# Side-chain swaps in a minibinder against a VapC toxin

A methionine lies on one helix of the target, its flexible, oily side chain flanked by an arginine and a pair of acidic residues. It belongs to the binding site on a VapC family toxin from a type II toxin-antitoxin system of Brevundimonas faecalis.

Target sequence: MTPDRFVVDASVLGAAFFNEADSEKARAFLRRGPSLIAPDLLQLQIAEIAAGKIRRQEASIEVGRRATDMVTEFVQRLTPMGALTTQAFDLAARHQMPIQDAVYLALAEAEGCILITLDQSLARAASAAGLGALVQPLEE

Starting binder, 94 residues: MKKLTKKEKVEAIADYFFENFGPDLGVKLRYIIGKGLKEKDKKEAVKRVKKGVKIILDYAEKENPKIDKEELEEILEDVVDYVEEYYEKLEKKQ

Predicted structure:
């Protein structure tokens, strides 16, 4: 039986909170009420997405602030990045992937949870590293 | 006028928050319902959903302090009622 707990990255919550091409996929996933965990990096990455939207005049400051705060209302546990850094470094150095992607993969591996992502680049990097089984791209 | 099911009322409420506050609050409302329907029993589901509803009300009031909080609380009671009905139907089918 697959546990109903997943690691989720910023691509999913960003698409859910802002109108993007993949918004329907993200919102359908979240509507099922999955139990979610993530590294505490997630909230910063949502803030970065919101800041980008604001700079492009695609969101207001108020919307961006609320979306950033809302991250903690979806995630059951935010794991301190410090607990993941050594594993993430090893993955990133061994497989030449961005360290931020490696943080999510390190958490997925440590918790035995599937990482749900809309980021195809992350999914490809995981597959190339032989970690494809830890990642489920959100496709429907 | 046709009578709306509790599920249909809840969908209308979620659309209201989505359209009037933004995707994040509409998505949050649907998320707390989905999570509540996965609880082990009605007591735990109602507890989780009431907590989630309170969070939504707090965000709505912060964005618009002039909002009629009592009116929103009454509207969001339909969410709790839907979750209660769901579990009551499950108990009767067992």
């Amino acid at each position: 039986m697959t546990p109903d707990r997943f690691v989720v990255d910023a691509s999913v919550l960003g698409a859910a909170f802002f109108n993007e091409a993949d918004s329907e996929k993200a919102r359908a996933f979240l509507r099922r009420g999955p139990s979610l965990i993530a590294p505490d990096l997630l909230q910063l990455q949502i803030a970065e997405i919101a800041a980008g939207k604001i700079r492009r005049q695609e969101a207001s400051i108020e919307v961006g602030r609320r979306a950033t705060d809302m991250v903690t209302e979806f995630v059951q546990r935010l794991t301190p990045m410090g607990a993941l850094t050594t594993q993430a470094f090893d993955l990133a150095a061994r497989h030449q992937m961005p360290i931020q992607d490696a943080v999510y993969l390190a958490l997925a591996e440590a918790e035995g949870c599937i990482l749900i992502t809309l980021d195809q680049s992350l999914a490809r990097a995981a597959s190339a590293a032989g970690l494809g089984a830890l990642v489920q791209p959100l496709e429907e | 006028m046709k009578k709306l099911t509790k599920k249909e009322k809840v969908e209308a409420i979620a659309d209201y928050f989505f359209e009037n506050f933004g995707p994040d609050l509409g998505v949050k409302l649907r998320y707390i319902i989905g999570k509540g329907l996965k609880e082990k029993d009605k007591k735990e589901a109602v507890k989780r959903v009431k907590k989630g509803v309170k969070i939504i009300l707090d965000y709505a009031e912060k964005e618009n302090p002039k909002i009629d909080k009592e009116e929103l609380e009454e509207i969001l009671e339909d969410v709790v009622d839907y979750v209660e009905e769901y579990y009551e139907k499950l108990e009767k089918k067992q």

All structures and binding outcomes here come from computer prediction, and none is measured. Each step alters the parent sequence, meaning the best design so far. Swaps are always in the binder, and the residues they contact are the target's.

## Step 1: E11S, F18H, L25A

Binder E11 forms a salt bridge with target R31, F18 rests against R27, and L25 against R66 and M70. Are E11S, F18H and L25A likely to reinforce the interaction?

Prediction: No, likely badly undermined. No reliable binding position emerges. Losing a charge pair and hydrophobic surface together may be too much, though no single swap can be blamed.

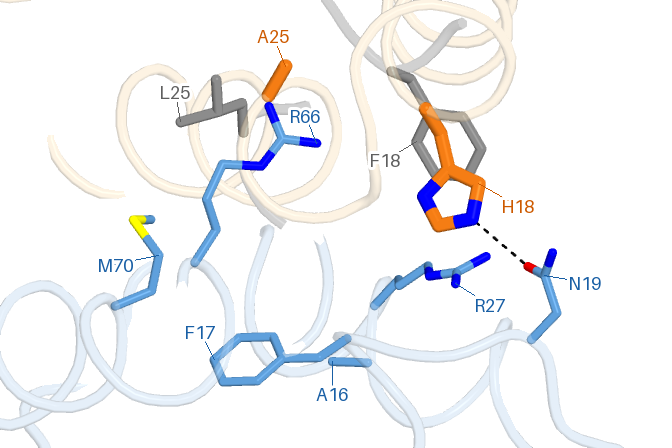
F18H and L25A near target R27, R66 and M70, with old side chains gray, new ones orange and target residues blue. Only one of the repeated predictions is pictured each time, with dashes for its possible hydrogen bonds; a bond that most other predictions lack is treated as absent in the text.

## Step 2: L25F

Binder L25, on helix 2, lies against target R66 and M70. Is L25F expected to enhance or reduce affinity?

Prediction: Expected to enhance it, and this becomes the parent sequence. F25 keeps the same partners, while binder D24 now reaches M70. A flat aromatic ring probably covers the methionine and the arginine's stem better than leucine does.

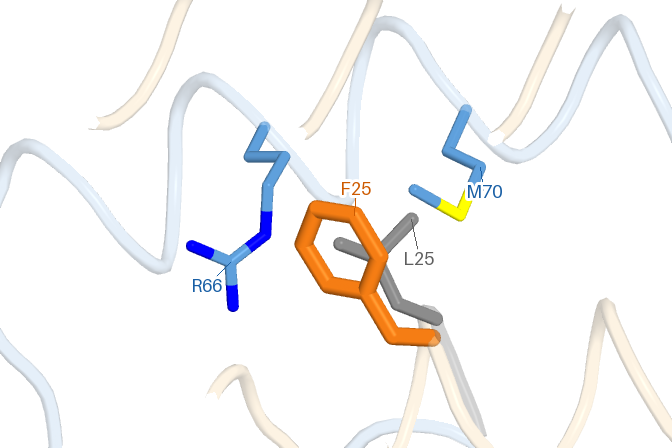
L25F with target R66 and M70.

## Step 3: F18L, F25L, E63W

Binder F18 touches target R27, F25 covers R66 and M70, and E63 pairs with R66. With F18L, F25L and E63W, does the binder hold on as well as before?

Prediction: No, it holds on far less well. L18 loses steady contact, L25 only grazes its partners, and W63 lies along target R65, R66 and D69 without a salt bridge. Undoing step 2 probably contributes.

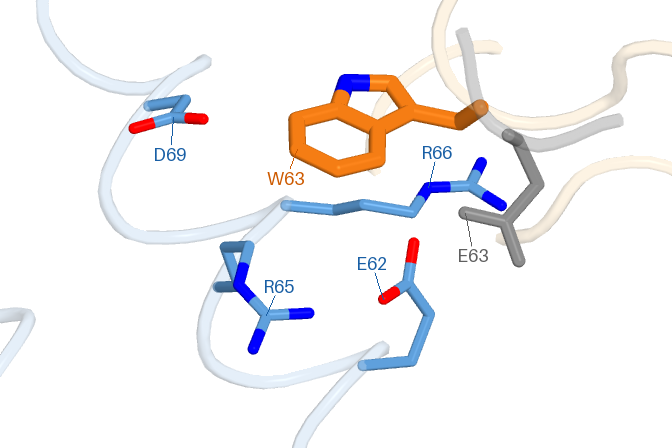
E63W with target R65, R66 and D69.

## Step 4: R30K

Binder R30 leans on target R31, despite their shared positive charge. Is R30K likely to reinforce the interaction?

Prediction: No, likely severely undermined, with no dependable placement on the target. Lysine keeps the charge, so arginine's flat, stackable tip may matter, but the contacts leave so large a loss unexplained.

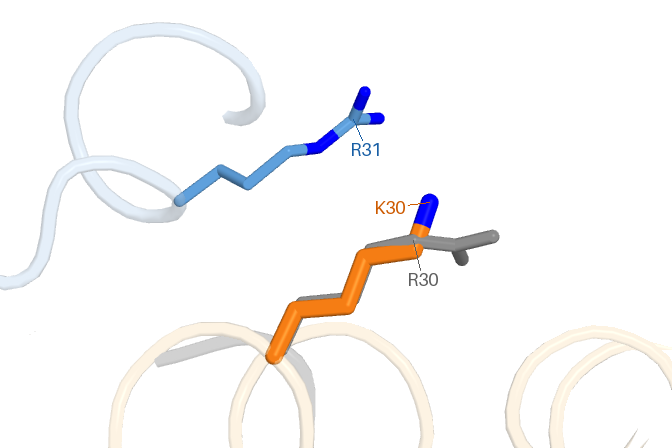
R30K, overlaid on the parent's pose, with target R31.

## Step 5: F18G, K38Q, Y59R

Binder F18 touches target R27, K38 hydrogen-bonds to the R32 backbone, and Y59 spans R66, D69, M70 and E73. Are F18G, K38Q and Y59R expected to enhance or reduce affinity?

Prediction: Expected to reduce it sharply. The binder finds no convincing position. One possible cause is that Y59R trades a broad ring for a positive charge near target R66.

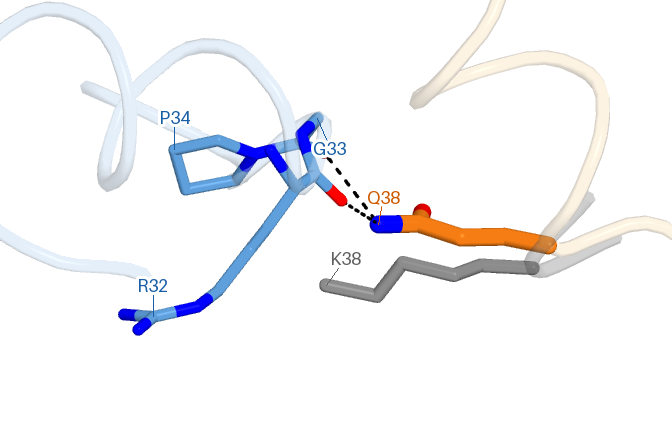
K38Q with target R32, G33 and P34.

## Step 6: F25W, K28R, K38W

Binder F25 covers target R66 and M70, K28 touches F74 and bonds to the E73 backbone, and K38 bonds to the R32 backbone. Does the F25W, K28R, K38W variant hold on as well as before?

Prediction: No, far less well, and its placement is uncertain. Three larger side chains may crowd the interface.

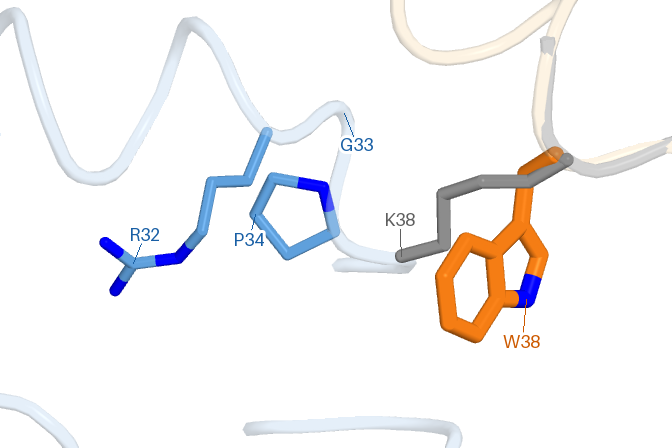
K38W, overlaid on the parent's pose, with target R32, G33 and P34.

## Step 7: K28L, I33V, K35R

Binder K28 meets target E73 and F74, I33 has no lasting target contact, and K35 touches G33 and hydrogen-bonds to S35. Are K28L, I33V and K35R likely to reinforce the interaction?

Prediction: Yes, likely reinforced, and all three enter the parent sequence. L28 nestles against target M70, E73 and F74, R35 bonds to the G33 backbone, and V33 stays out of contact. Binder Y31 and Y59 gain hydrogen bonds to target Q76 and E73, respectively. Leucine plausibly suits this oily patch better than lysine, but the credit cannot be divided.

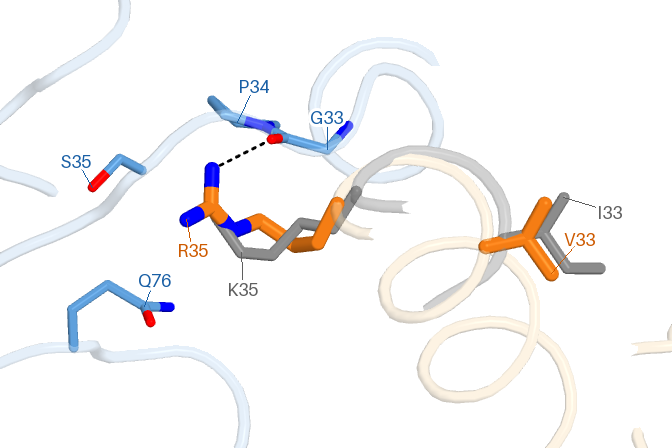
K35R and I33V with target G33, P34, S35 and Q76.

## Step 8: V27L, K38Q, Y59H

Binder V27 sits against target R27, L30 and F74, K38 forms a salt bridge with D4, and Y59 spans R66 to E73. Are V27L, K38Q and Y59H expected to enhance or reduce affinity?

Prediction: Expected to reduce it greatly. L27 adds contact with target A16, but Q38 loses D4 and H59 keeps only M70 and E73. The lost charge pair and smaller ring may both cost.

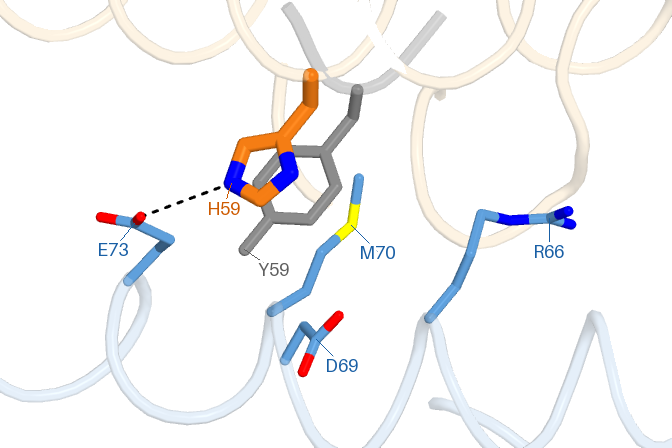
Y59H with target R66, D69, M70 and E73.

## Step 9: F18W, P23A, K38S

Binder F18 touches target R27, P23 brushes A16, F17, N19 and R27, and K38 engages D4, R32 and G33. Does the F18W, P23A, K38S variant hold on as well as before?

Prediction: No, it holds on less well. W18 still meets R27, A23 skims only that residue, and S38 retains just the R32 backbone bond. The missing salt bridge to D4 is again a suspect.

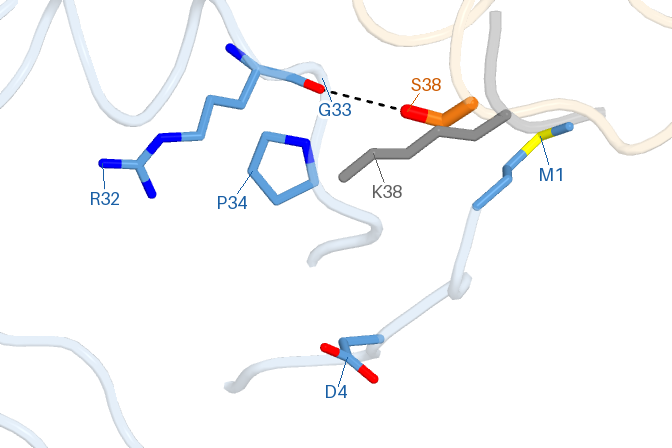
K38S with target D4, R32 and G33.

## Step 10: L28Q

Binder L28 fits against target M70, E73 and F74. Is L28Q likely to reinforce the interaction?

Prediction: No, likely undermined. Q28 still reaches M70 and F74 but loses E73, as does the hydrogen bond from binder Y59. A polar amide probably suits these hydrophobic neighbours poorly.

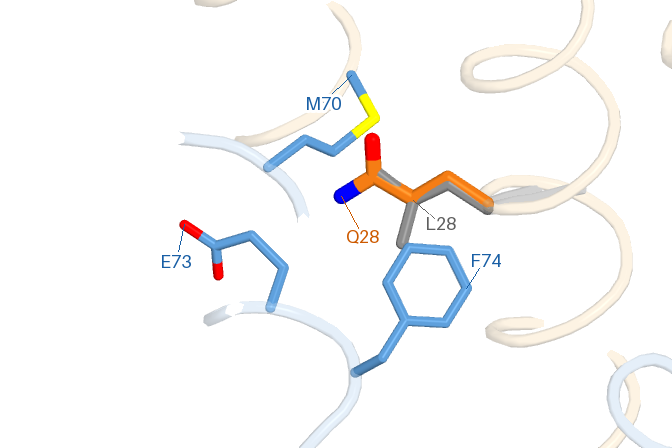
L28Q with target M70, E73 and F74.

## Step 11: F18G

Binder F18, on helix 1, rests against target R27. Is F18G expected to enhance or reduce affinity?

Prediction: Expected to do neither, and the parent sequence stays. Glycine gives up the contact, so the ring apparently adds little. This points toward the other swaps in step 5.

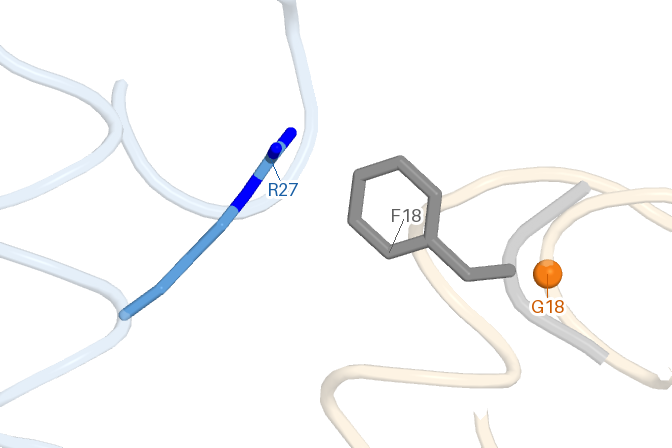
F18G with target R27.

## Step 12: F18D, D24V, Y59F

Binder F18 touches target R27, D24 forms a salt bridge with R66, and Y59 hydrogen-bonds to D69, M70 and E73. Does the F18D, D24V, Y59F variant hold on as well as before?

Prediction: No, it holds on less well. D18 makes no steady contact, V24 touches R66 without pairing charges, and F59, lacking the hydroxyl, loses its hydrogen bonds. Either polar loss could explain the drop.

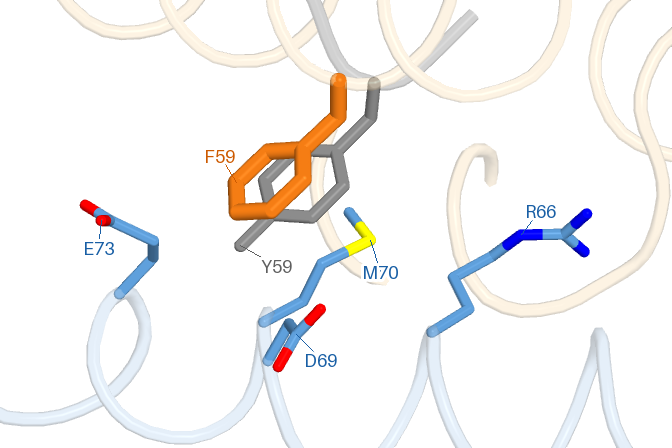
Y59F with target R66, D69, M70 and E73.

## Step 13: E63R

Binder E63, on helix 3, forms a salt bridge with target R66. Is E63R likely to reinforce the interaction?

Prediction: No, likely left as is, so the parent sequence stands. R63 puts like charges close together at no evident cost, perhaps because water screens them.

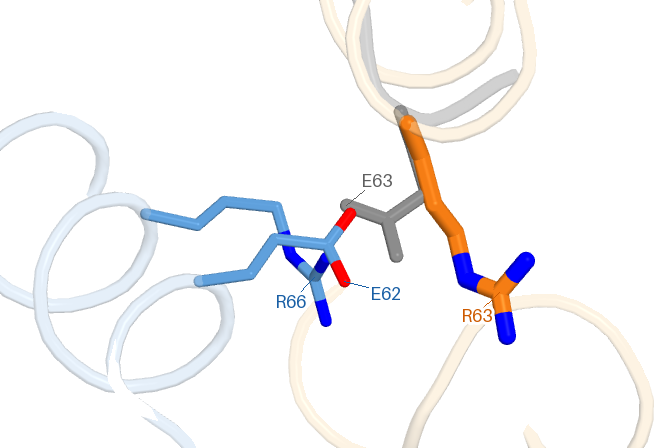
E63R with target E62 and R66.

## Step 14: V27W, R35L, R48S

Binder V27 sits against target R27, L30 and F74, R35 bonds to the G33 backbone, and R48 bonds to Q76. Are V27W, R35L and R48S expected to enhance or reduce affinity?

Prediction: Expected to reduce it steeply, leaving no trustworthy bound arrangement. Tryptophan may overfill valine's space, while the other swaps remove hydrogen-bonding groups.

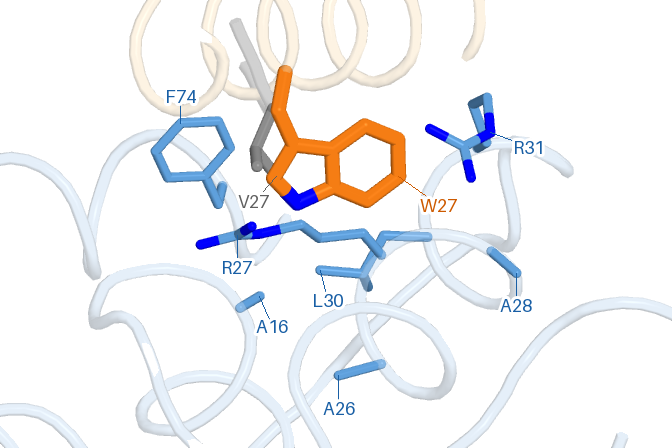
V27W with target A16, R27, L30 and F74.

## Step 15: L28A

Binder L28 contacts target M70, E73 and F74. Does the L28A variant hold on as well as before?

Prediction: No, it holds on less well. A28 reaches only F74. Taken with L28Q, this suggests that the position needs both bulk and hydrophobic character.

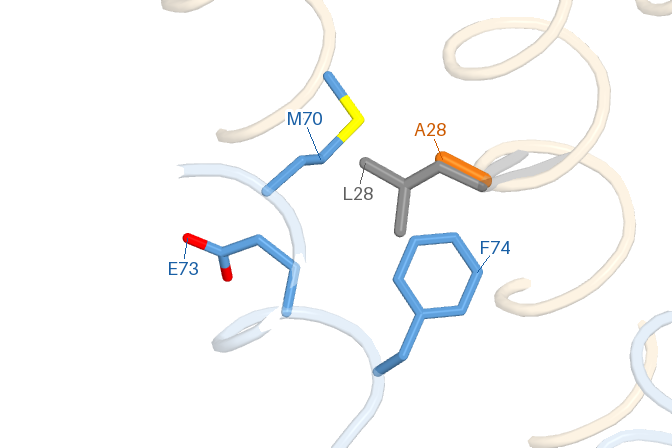
L28A with target M70, E73 and F74.

## Step 16: F18T

Binder F18 lies against target R27. Is F18T likely to reinforce the interaction?

Prediction: No, likely left as is, and F18 stays. Threonine, like glycine, makes no lasting contact, further evidence that this position contributes little.

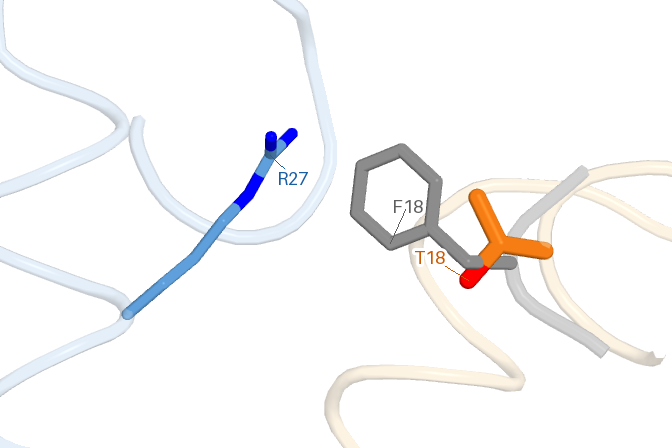
F18T with target R27.

## Step 17: D24N, F25D, E63R

Binder D24 and E63 both pair with target R66, while F25 covers R66 and M70. Are D24N, F25D and E63R expected to enhance or reduce affinity?

Prediction: Expected to reduce it greatly. N24 loses its salt bridge, D25 pairs with R66 but abandons M70, and R63 pairs with target E62. Since E63R alone changes little, the swaps at 24 and 25 are the likelier causes.

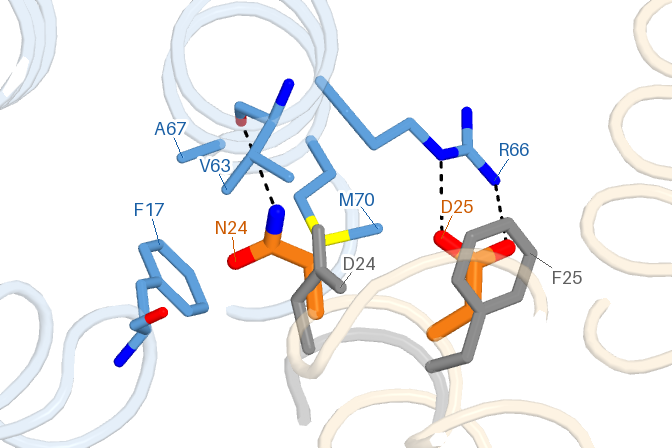
D24N and F25D with target F17, R66, A67 and M70.

## Step 18: G36A

Binder G36, on helix 2, has no regular contact with the target. Does the G36A variant hold on as well as before?

Prediction: Yes, about as well, and the parent sequence is kept. A36 also stays clear of the target, which probably explains the indifference.

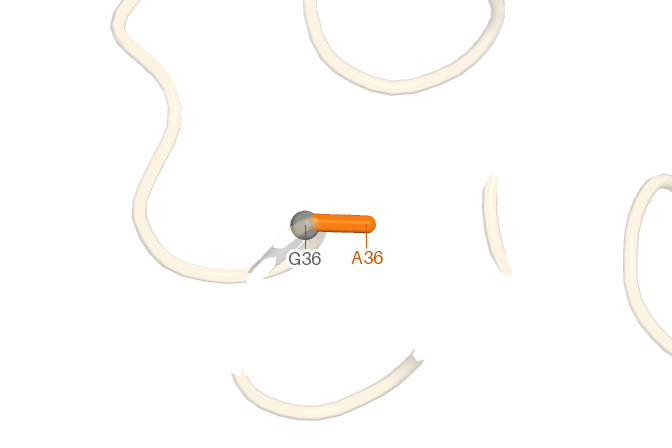
G36A, with no target residue near enough to be drawn.

## Step 19: D24L

Binder D24 touches target F17 and M70 and forms a salt bridge with R66. Is D24L likely to reinforce the interaction?

Prediction: No, likely badly undermined. L24 touches F17, R66, A67 and M70, but the salt bridge disappears, along with binder F21's backbone hydrogen bond to R66. Valine and asparagine here also appear in poorer variants, so the negative charge seems to matter more than extra packing.

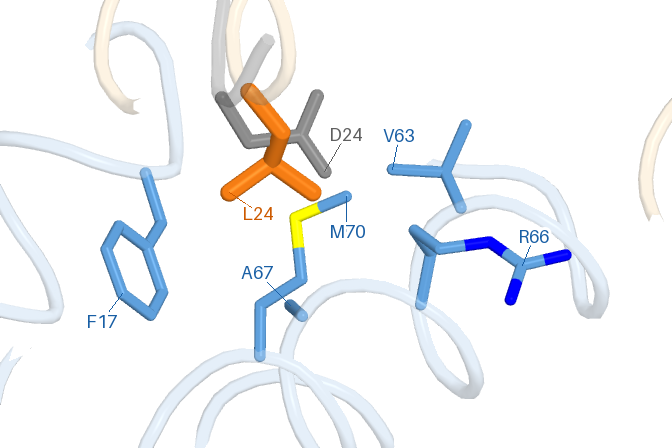
D24L with target F17, R66, A67 and M70.

## What this target wants

The best design comes from step 7 and carries L25F, K28L, I33V and K35R. It is predicted to bind far better than the start, with a confidently modelled interface.

Final binder: MKKLTKKEKVEAIADYFFENFGPDFGVLLRYIVGRGLKEKDKKEAVKRVKKGVKIILDYAEKENPKIDKEELEEILEDVVDYVEEYYEKLEKKQ

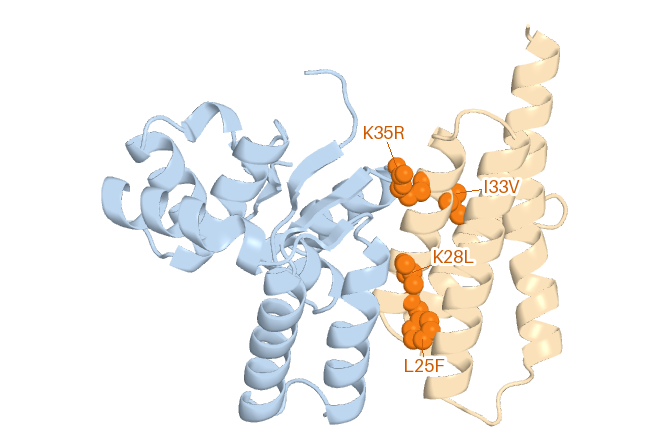
The final complex, with the target pale blue, the binder pale orange and side chains that differ from the start as orange spheres.

The predictions favor hydrophobic cover over target M70 and F74, supplied by phenylalanine at binder position 25 and leucine at 28. They also favor aspartate at 24, facing target R66, and arginine at 30, beside target R31.

Evidence is less direct for a compact valine at binder position 27, lysine at 38 reaching target D4, and tyrosine at 59 bonding along target D69 to E73, since these change only alongside other swaps. The same holds for R35. Binder Y31, which bonds to target P34, F74 and Q76, is never varied.

Binder positions 18, 36 and 63 appear tolerant of the single swaps tried. The predictions advise against removing the charge at 24, shrinking 28 or making it polar, and assuming that lysine can stand in for arginine at 30.